The starting design was an antibody Fv, modelled against a DUF4183 domain-containing protein from Bacillaceae, with its loops resting on a patch of target loops and strands.

Target: MERKKHDITKESRPRLMLPEIGRVEKWFKLSQKVNVTQFCTQSDGKKRVYNNKDAVIDHSTSMILDPCYVSYINLFVNGVLQPATLYEVKRGVLILKSADVPAKHVPLILQFIKIEP

Starting design: VH: QLQLQESGPGLVKPSETLTLTCTVSGGSISSGDSAWVWIRQPPGKGLEWIGHIYALETTNYNPSLKSRVTVSVDTSKNQFSLKLNSVAATDTALYYCARETESRGGEKKLIWGQGTLVTVSS VL: QSALTQPASVSGSPGQSITISCTGTSSGILSFYPVSWYQQHPGKAPELMIYKDSERPSGVSDRFSGSKSGNTASLTISGLQAEDEADYYCSSYTRSDRLVFGGGTKLTVL

This is the structural model for those sequences.
């Protein structure tokens, strides 16, 4: 016999156990603040090293942040999440390490996530 | 141990170019894990960041000054420099150079020079 | 207009504790980078008192403490002494990698 965490019902025994009508949604709220920014640029079809001057200003909410101060970093190439081994991030610098360079005009989005205590 | 010393003119005429140099001693400017910073303080007023350079050539500047400012590094002389074009009386300030250090813990600290007063006057 | 707001002045009596606030003018300015605090006596260069939100450099009295919560950082000075009379600046970085200073707070010891 199982037990349930959610919706309850209904068994056997005795004993046991329990429903609840009004529920509190505190399980869906984070106990910490999460802040997200992105640096957006486009490939020229050739270069592997990007810096803050490469920003598409209208689509960027930050420059290339220092990784030491963020919780997590994602790189999207043409909307596809890249494995961390295919790039390197330093303050103000993104370096692509993949075998192929993205085609010209392909968007690159570098996402920074900070989780605060 | 590490020391920073600003040098340059104390008096500059309006419309001319202000050039300041910061000499670094007790450490190497070419290490690559520091940023080299210029900050100023007008008389009786607060601190204003002018710009910085890191990785020897990556620069960021205060937007209000960006059109007039250049920061550069001379590794052979262990110096970095500020060039501010077309100065006006409002550019009169105490100018500081600083090193922004970065440890393995990701901390950012400023180690300040002594400051040099620049007056813009006819 | 600074991206960080501090009170223009604060005062206290010897032996008391005081707190100086530093608040980002936009939401989330202090979210990514640590806050530093600097003390400046007249005629001198600023000196680092707190870095990494709450760390003290070697040689700085443990009467100085720092904290950060949300978009506000605080410098607390306990056991106030006459030599604590100075200007105090908070500092951090924006998401555009620009170094910013608060407008400064003049601490007066009465």
């Amino acid at each position: 016999m199982e037990r349930k965490k959610h919706d309850i019902t209904k068994e056997s025994r005795p004993r046991l156990m329990l429903p609840e009508i009004g529920r509190v949604e505190k399980w869906f709220k984070l106990s910490q603040k999460v802040n997200v920014t992105q640096f957006c640029t486009q490939s020229d079809g050739k270069k592997r090293v990007y810096n803050n001057k490469d920003a598409v200003i209208d689509h960027s909410t930050s420059m290339i942040l220092d990784p030491c101060y963020v919780s997590y970093i994602n790189l999207f190439v043409n909307g596809v999440l890249q494995p961390a081994t295919l790039y390197e991030v330093k303050r103000g610098v993104l370096i692509l390490k993949s075998a192929d360079v993205p085609a010209k005009h392909v968007p690159l989005i570098l996402q920074f996530i900070k989780i605060e205590p | 141990q590490l020391q920073l010393q600003e040098s340059g003119p104390g008096l500059v005429k309006p419309s001319e170019t202000l050039t300041l140099t910061c000499t670094v001693s007790g450490g190497s400017i070419s290490s690559g894990d520091s940023a080299w910073v210029w900050i100023r303080q007008p008389p009786g007023k607060g601190l204003e960041w002018i710009g910085h350079i890191y990785a020897l050539e990556t620069t960021n500047y205060n937007p209000s000054l960006k059109s007039r400012v250049t920061v550069s590094v001379d590794t052979s002389k262990n110096q970095f420099s500020l060039k501010l074009n077309s100065v006006a009386a409002t550019d009169t300030a105490l100018y500081y150079c600083a090193r922004e250090t970065e440890s393995r813990g990701g901390e950012k600290k400023l180690i300040w020079g002594q400051g040099t007063l620049v007056t813009v006057s006819s | 207009q600074s991206a960080l707001t501090q009170p223009a002045s604060v005062s206290g009596s010897p032996g008391q504790s005081i707190t100086i606030s530093c608040t980002g003018t936009s939401s989330g300015i202090l979210s990514f980078y640590p806050v530093s605090w600097y003390q400046q006596h007249p005629g001198k260069a600023p000196e680092l008192m707190i870095y990494k939100d709450s760390e003290r450099p070697s040689g700085v009295s443990d009467r100085f403490s720092g904290s950060k919560s949300g978009n506000t950082a605080s410098l607390t000075i306990s056991g106030l002494q006459a030599e604590d009379e100075a200007d105090y600046y908070c500092s951090s970085y924006t998401r555009s990698d620009r170094l910013v200073f608060g407008g400064g707070t003049k601490l007066t010891v009465l």

Residues are numbered sequentially along each chain. Light-chain Phe32 lay against target Leu65, Val70 and their neighbours, while heavy-chain Glu100 and light-chain Asp97 formed salt bridges with target Arg91. Nothing was measured: all structures and outcomes here are computed predictions.

## Round 1: Heavy-chain 104 and 107

Heavy-chain arginine 104 went to lysine, and glutamate 107 to glycine. Arg104 had no consistent target contact, and Glu107 only grazed target Tyr69. The pair scored below the starting design, which remained the reference, or best design so far. The variant could not be placed reliably, leaving the cause unclear.

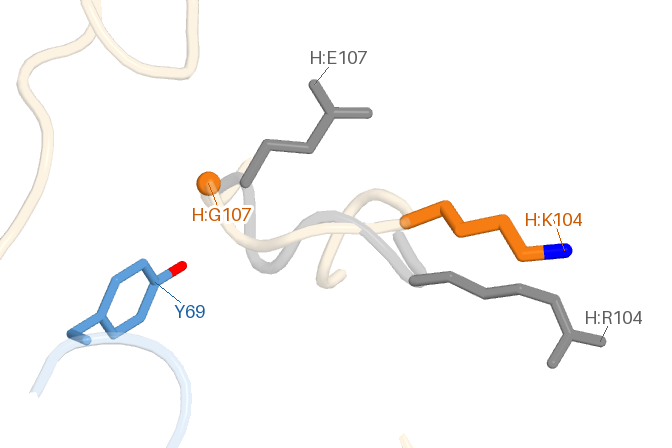
Heavy-chain arginine 104 to lysine and glutamate 107 to glycine, with old side chains gray, new ones orange and target Tyr69 blue. These views use one predicted model apiece and draw its polar contacts as dashes; the discussion ignores those that don't recur across predictions.

## Round 2: Heavy-chain 108, light-chain 95

This round changed heavy-chain lysine 108 to glutamate and light-chain arginine 95 to isoleucine. Lys108 had paired with target Asp66 and touched Tyr69, but sat near the positive Arg91. Arg95 had rested on target Thr37 and Ser62.

Predicted affinity increased, and both swaps entered the reference. Glu108 gave up the salt bridge but kept target Tyr69, while Ile95 reached target Leu65 and retained a backbone hydrogen bond to Met63. Less charge repulsion and better hydrophobic packing may both have helped.

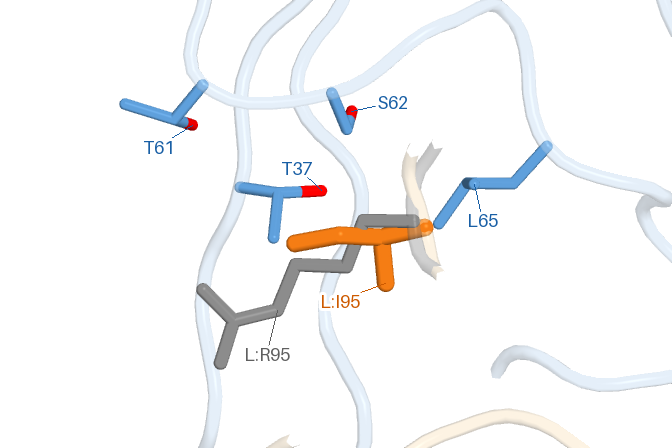
Light-chain arginine 95 to isoleucine, with target Thr37, Ser62 and Leu65.

## Round 3: Light-chain 97

Light-chain aspartate 97, which paired with target Arg91 and hydrogen-bonded to Asn52, was changed to lysine. The variant scored far below the reference. No dependable pose emerged, plausibly because attraction to Arg91 had become repulsion.

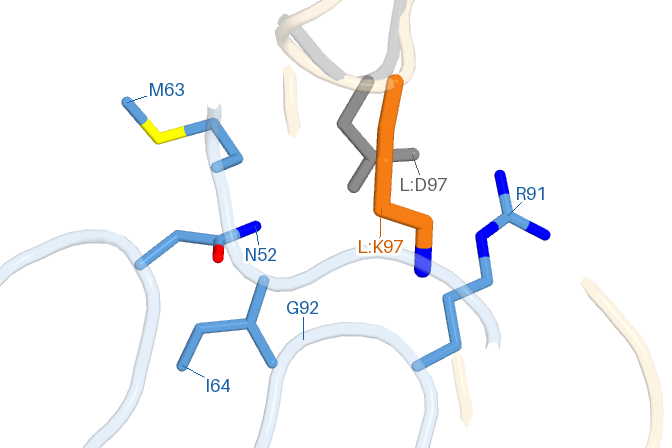
Light-chain aspartate 97 to lysine, overlaid on the earlier pose, with target Asn52 and Arg91.

## Round 4: Light-chain 32

Light-chain phenylalanine 32 went to leucine. Its ring had nestled among target Asn35, Thr37, Leu65, Val70, Phe112 and Lys114. Predicted affinity decreased sharply, and the complex became uncertain. Leucine, though hydrophobic, probably could not cover this broad patch as a flat ring did.

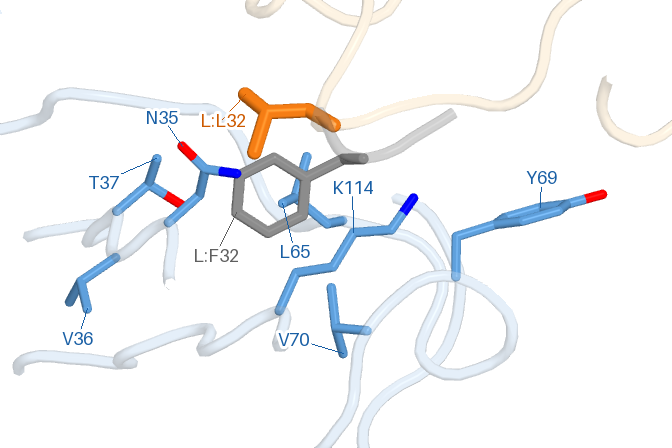
Light-chain phenylalanine 32 to leucine, with target Leu65, Val70 and Lys114.

## Round 5: Light-chain 32 and 33

Light-chain phenylalanine 32 to tryptophan, in that same patch, came with tyrosine 33 to arginine. Tyr33 had touched target Leu65 and Tyr69 and hydrogen-bonded to the Asp66 backbone. Together they scored far below the reference.

Trp32 kept the old ring's contacts, but Arg33 held only target Tyr69 and brought positive charge near Arg91. That casts suspicion on Arg33, although neither swap was tested alone.

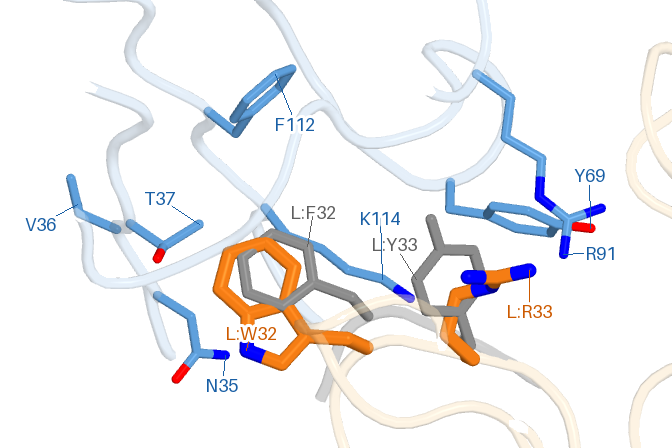
Light-chain phenylalanine 32 to tryptophan and tyrosine 33 to arginine, with target Tyr69, Arg91 and Phe112.

## Round 6: Light-chain 31

Light-chain serine 31, which touched target Asn35 and hydrogen-bonded to Glu116, went to tyrosine. Predicted affinity decreased. The ring only skimmed the surface, apparently offering too little to replace the lost hydrogen bond.

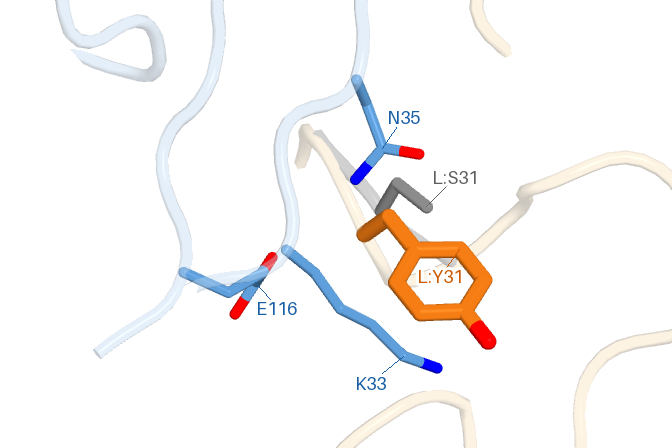
Light-chain serine 31 to tyrosine, with target Lys33, Asn35 and Glu116.

## Round 7: Heavy-chain 108

Heavy-chain glutamate 108, resting on target Tyr69, went back to lysine. This scored below the reference. The salt bridge to target Asp66 returned, but so did the like charge beside Arg91, and light-chain Tyr93 lost its packing against that arginine. Suiting Arg91 seemed to matter more than pairing with Asp66.

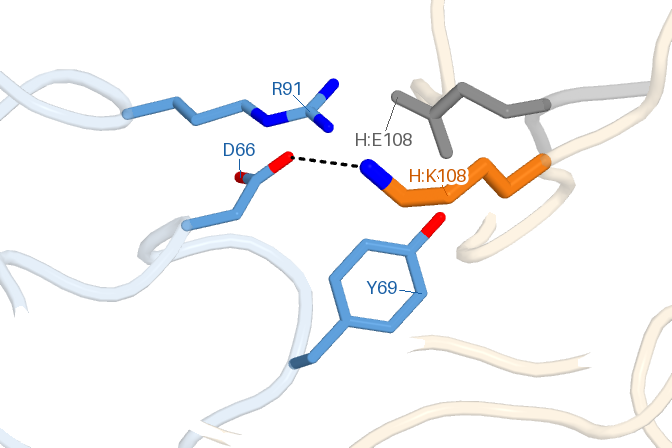
Heavy-chain glutamate 108 to lysine, with target Asp66, Tyr69 and Arg91.

## Round 8: Light-chain 95

Light-chain isoleucine 95, lying against target Ser62 and Leu65, was changed to leucine. Predicted affinity was essentially unchanged, and the reference kept isoleucine. Leucine made the same contacts, as might be expected from its similar size and chemistry.

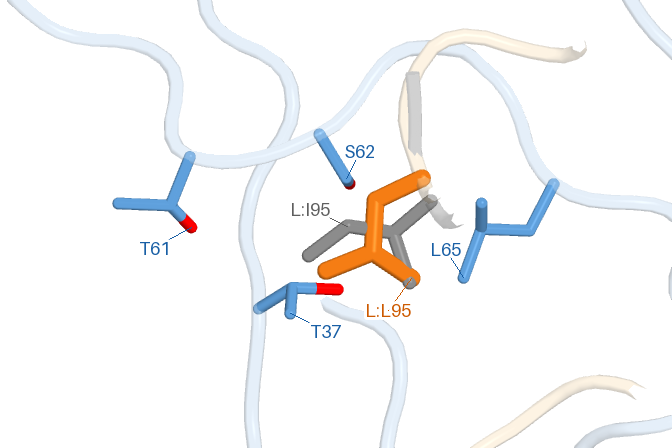
Light-chain isoleucine 95 to leucine, with target Ser62 and Leu65.

## Round 9: Heavy-chain 107

Heavy-chain glutamate 107 to glycine was now tried alone, removing a side chain that brushed target Tyr69. It scored about level with the reference and was not kept. The backbones of heavy-chain Gly106 and Gly107 hydrogen-bonded to Tyr69, for no net benefit. This hinted that round 1's loss involved position 104, though the reference had since changed.

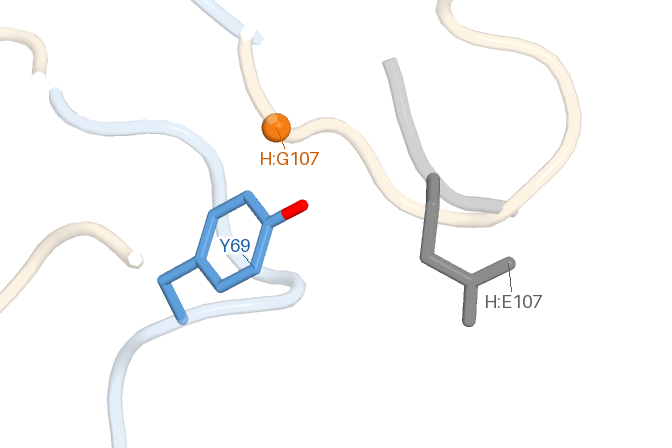
Heavy-chain glutamate 107 to glycine beside target Tyr69, with the old binder overlaid on the new pose.

## Round 10: Light-chain 95 and 96

Light-chain isoleucine 95 returned to arginine, and serine 96 went to asparagine. Ile95 had contacted target Ser62 and Leu65, while Ser96 scarcely reached target Met63. Predicted affinity decreased. Arg95 traded target Leu65 for Thr37, and Asn96 added little. Lost hydrophobic packing was a likely cause, though the asparagine could have contributed.

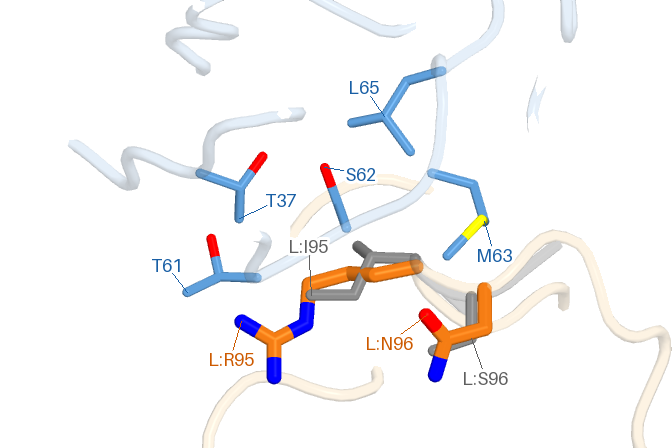
Light-chain isoleucine 95 to arginine and serine 96 to asparagine, with target Thr37, Met63 and Leu65.

## Round 11: Heavy-chain 54, light-chain 32

Heavy-chain tyrosine 54 to glutamate accompanied light-chain phenylalanine 32 to leucine. Tyr54 had leaned on target Arg91 and Gly92, and Phe32 on the patch around target Val70. The result scored far below the reference and had no reliable pose. Leucine alone had already done similar damage, so this revealed little about the glutamate.

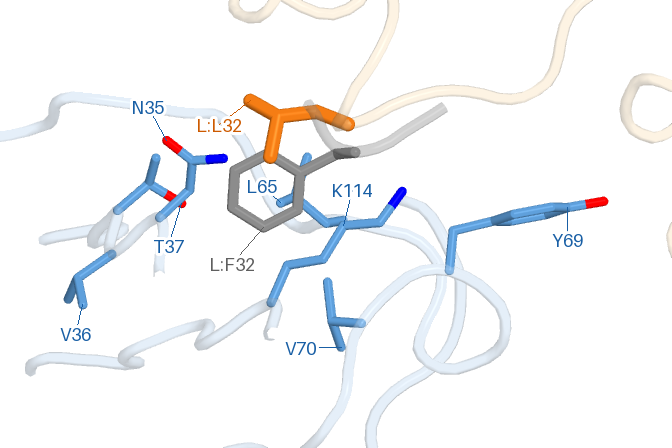
Light-chain phenylalanine 32 to leucine, with target Thr37, Leu65 and Val70.

## Round 12: Heavy-chain 58

Heavy-chain threonine 58, in faint contact with target Asn52, went to asparagine. The variant scored above the reference and replaced it.

Asn58 hydrogen-bonded to the backbones of target Asn52 and Gly92, and nearby heavy-chain Leu56 gained contacts with target Asn51 and Val93. An amide reaches farther than threonine's hydroxyl, which probably let it bridge these two stretches of the target.

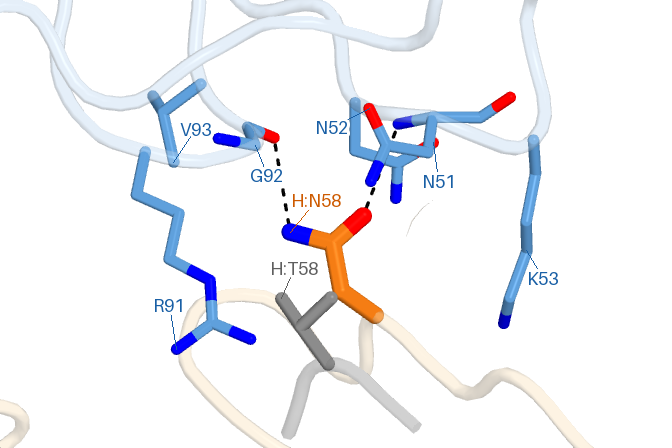
Heavy-chain threonine 58 to asparagine, with target Asn52 and Gly92.

## Round 13: Light-chain 95 and 97

Light-chain isoleucine 95 went to tyrosine and aspartate 97 to tryptophan, replacing partners of target Leu65 and Arg91, respectively. Predicted affinity decreased steeply, and the binder's placement was uncertain. Added bulk, the missing negative charge or both could have been responsible.

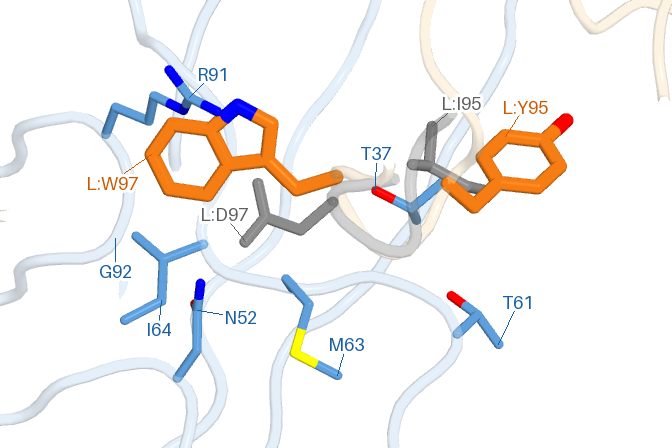
Light-chain isoleucine 95 to tyrosine and aspartate 97 to tryptophan, overlaid on the earlier pose, with target Thr37, Met63 and Arg91.

## Round 14: Light-chain 30

Light-chain leucine 30, which had no lasting target contact, was changed to glycine. Predicted affinity increased, making this the reference.

Gly30 only grazed target Glu116, so direct contact did not explain the gain. Glycine allows more backbone shapes and may have let the loop settle, since light-chain Phe32 picked up contact with target Phe112.

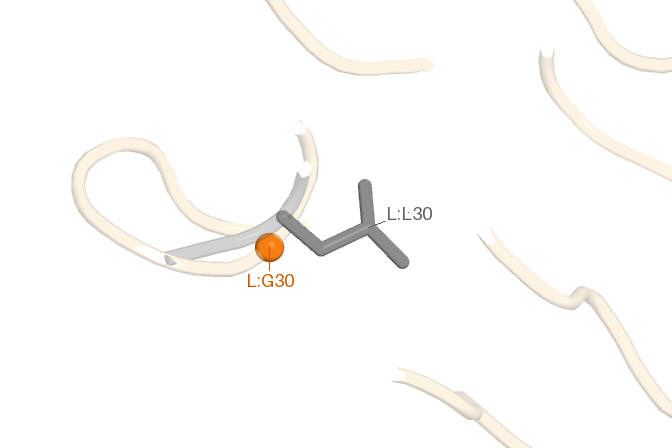
Light-chain leucine 30 to glycine, with no target residue near enough to draw.

## Round 15: Light-chain 95

Light-chain isoleucine 95 to tyrosine was tried by itself, at the contact with target Ser62 and Leu65. It scored far below the reference. Like arginine, tyrosine kept the backbone hydrogen bond but touched target Thr37 instead of Leu65, suggesting that a compact aliphatic side chain fitted better.

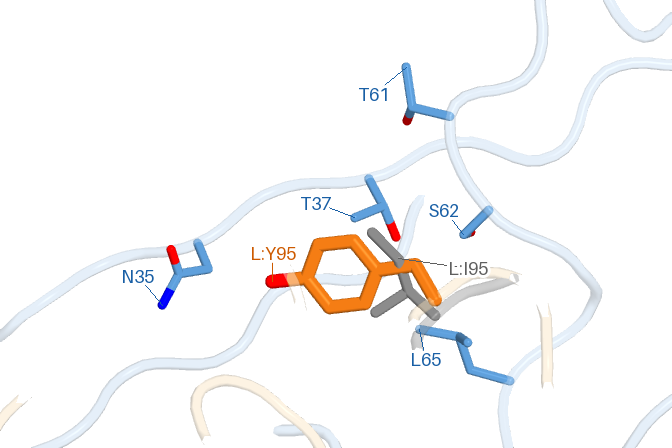
Light-chain isoleucine 95 to tyrosine, with target Thr37, Ser62 and Leu65.

## Round 16: Heavy-chain 58

Heavy-chain asparagine 58, the link between target Asn52 and Gly92, went to histidine. A large decrease in predicted affinity followed. His58 lay against target Asn51 and Val93 without the amide's hydrogen bonds, and heavy-chain Leu56 lost its hold on those residues. The ring seemingly displaced its neighbour.

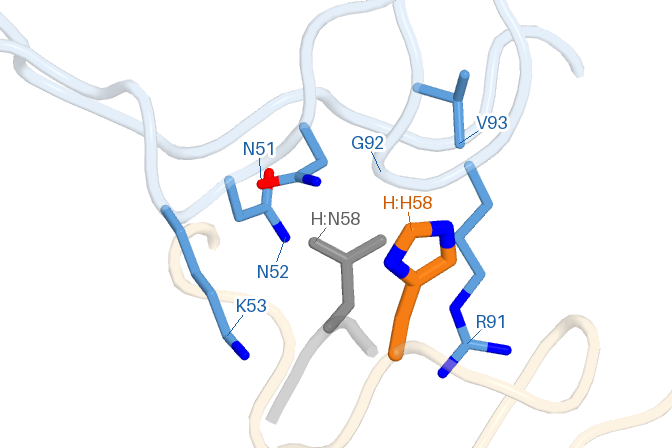
Heavy-chain asparagine 58 to histidine, with target Asn51, Asn52, Gly92 and Val93.

## Round 17: Heavy-chain 54 and 56

Heavy-chain tyrosine 54 went to glutamate and leucine 56 to isoleucine. Tyr54 had engaged target Asn52 and Arg91, while Leu56 touched target Asn51 and Val93. The pair scored far below the reference.

Glu54 hardly reached the target, Ile56 made no stable contact, and heavy-chain Asn58 lost target Asn52. The loop's fit appeared disrupted, though neither swap could be singled out.

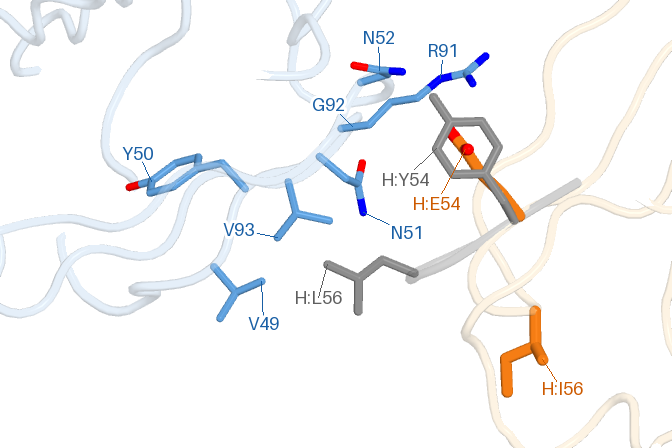
Heavy-chain tyrosine 54 to glutamate and leucine 56 to isoleucine, with target Asn51, Asn52, Arg91 and Val93.

## What this target wants

The best design came from round 14 and scored far above the start, with a confidently predicted interface. It carried heavy-chain Asn58 and Glu108, and light-chain Gly30 and Ile95.

Final design: VH: QLQLQESGPGLVKPSETLTLTCTVSGGSISSGDSAWVWIRQPPGKGLEWIGHIYALENTNYNPSLKSRVTVSVDTSKNQFSLKLNSVAATDTALYYCARETESRGGEEKLIWGQGTLVTVSS VL: QSALTQPASVSGSPGQSITISCTGTSSGIGSFYPVSWYQQHPGKAPELMIYKDSERPSGVSDRFSGSKSGNTASLTISGLQAEDEADYYCSSYTISDRLVFGGGTKLTVL

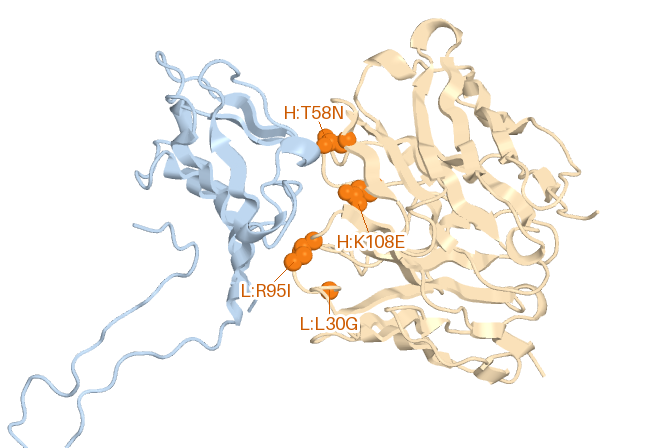
The final complex, with the target pale blue, the binder pale orange and changed side chains as orange spheres.

Around target Leu65, the predictions favored light-chain Phe32, probably its neighbour Tyr33, and isoleucine or leucine at 95. Small residues suited light-chain 30 and 31. Target Arg91 was best served by salt bridges from light-chain Asp97 and the untested heavy-chain Glu100, with heavy-chain Tyr54 alongside and glutamate preferred to lysine at 108. Heavy-chain Asn58 supplied an amide linking target Asn52 and Gly92, with heavy-chain Leu56 packed nearby.

The predictions argued against placing positive charge near target Arg91, shrinking light-chain Phe32, or putting bulky rings at light-chain 31, light-chain 95 or heavy-chain 58.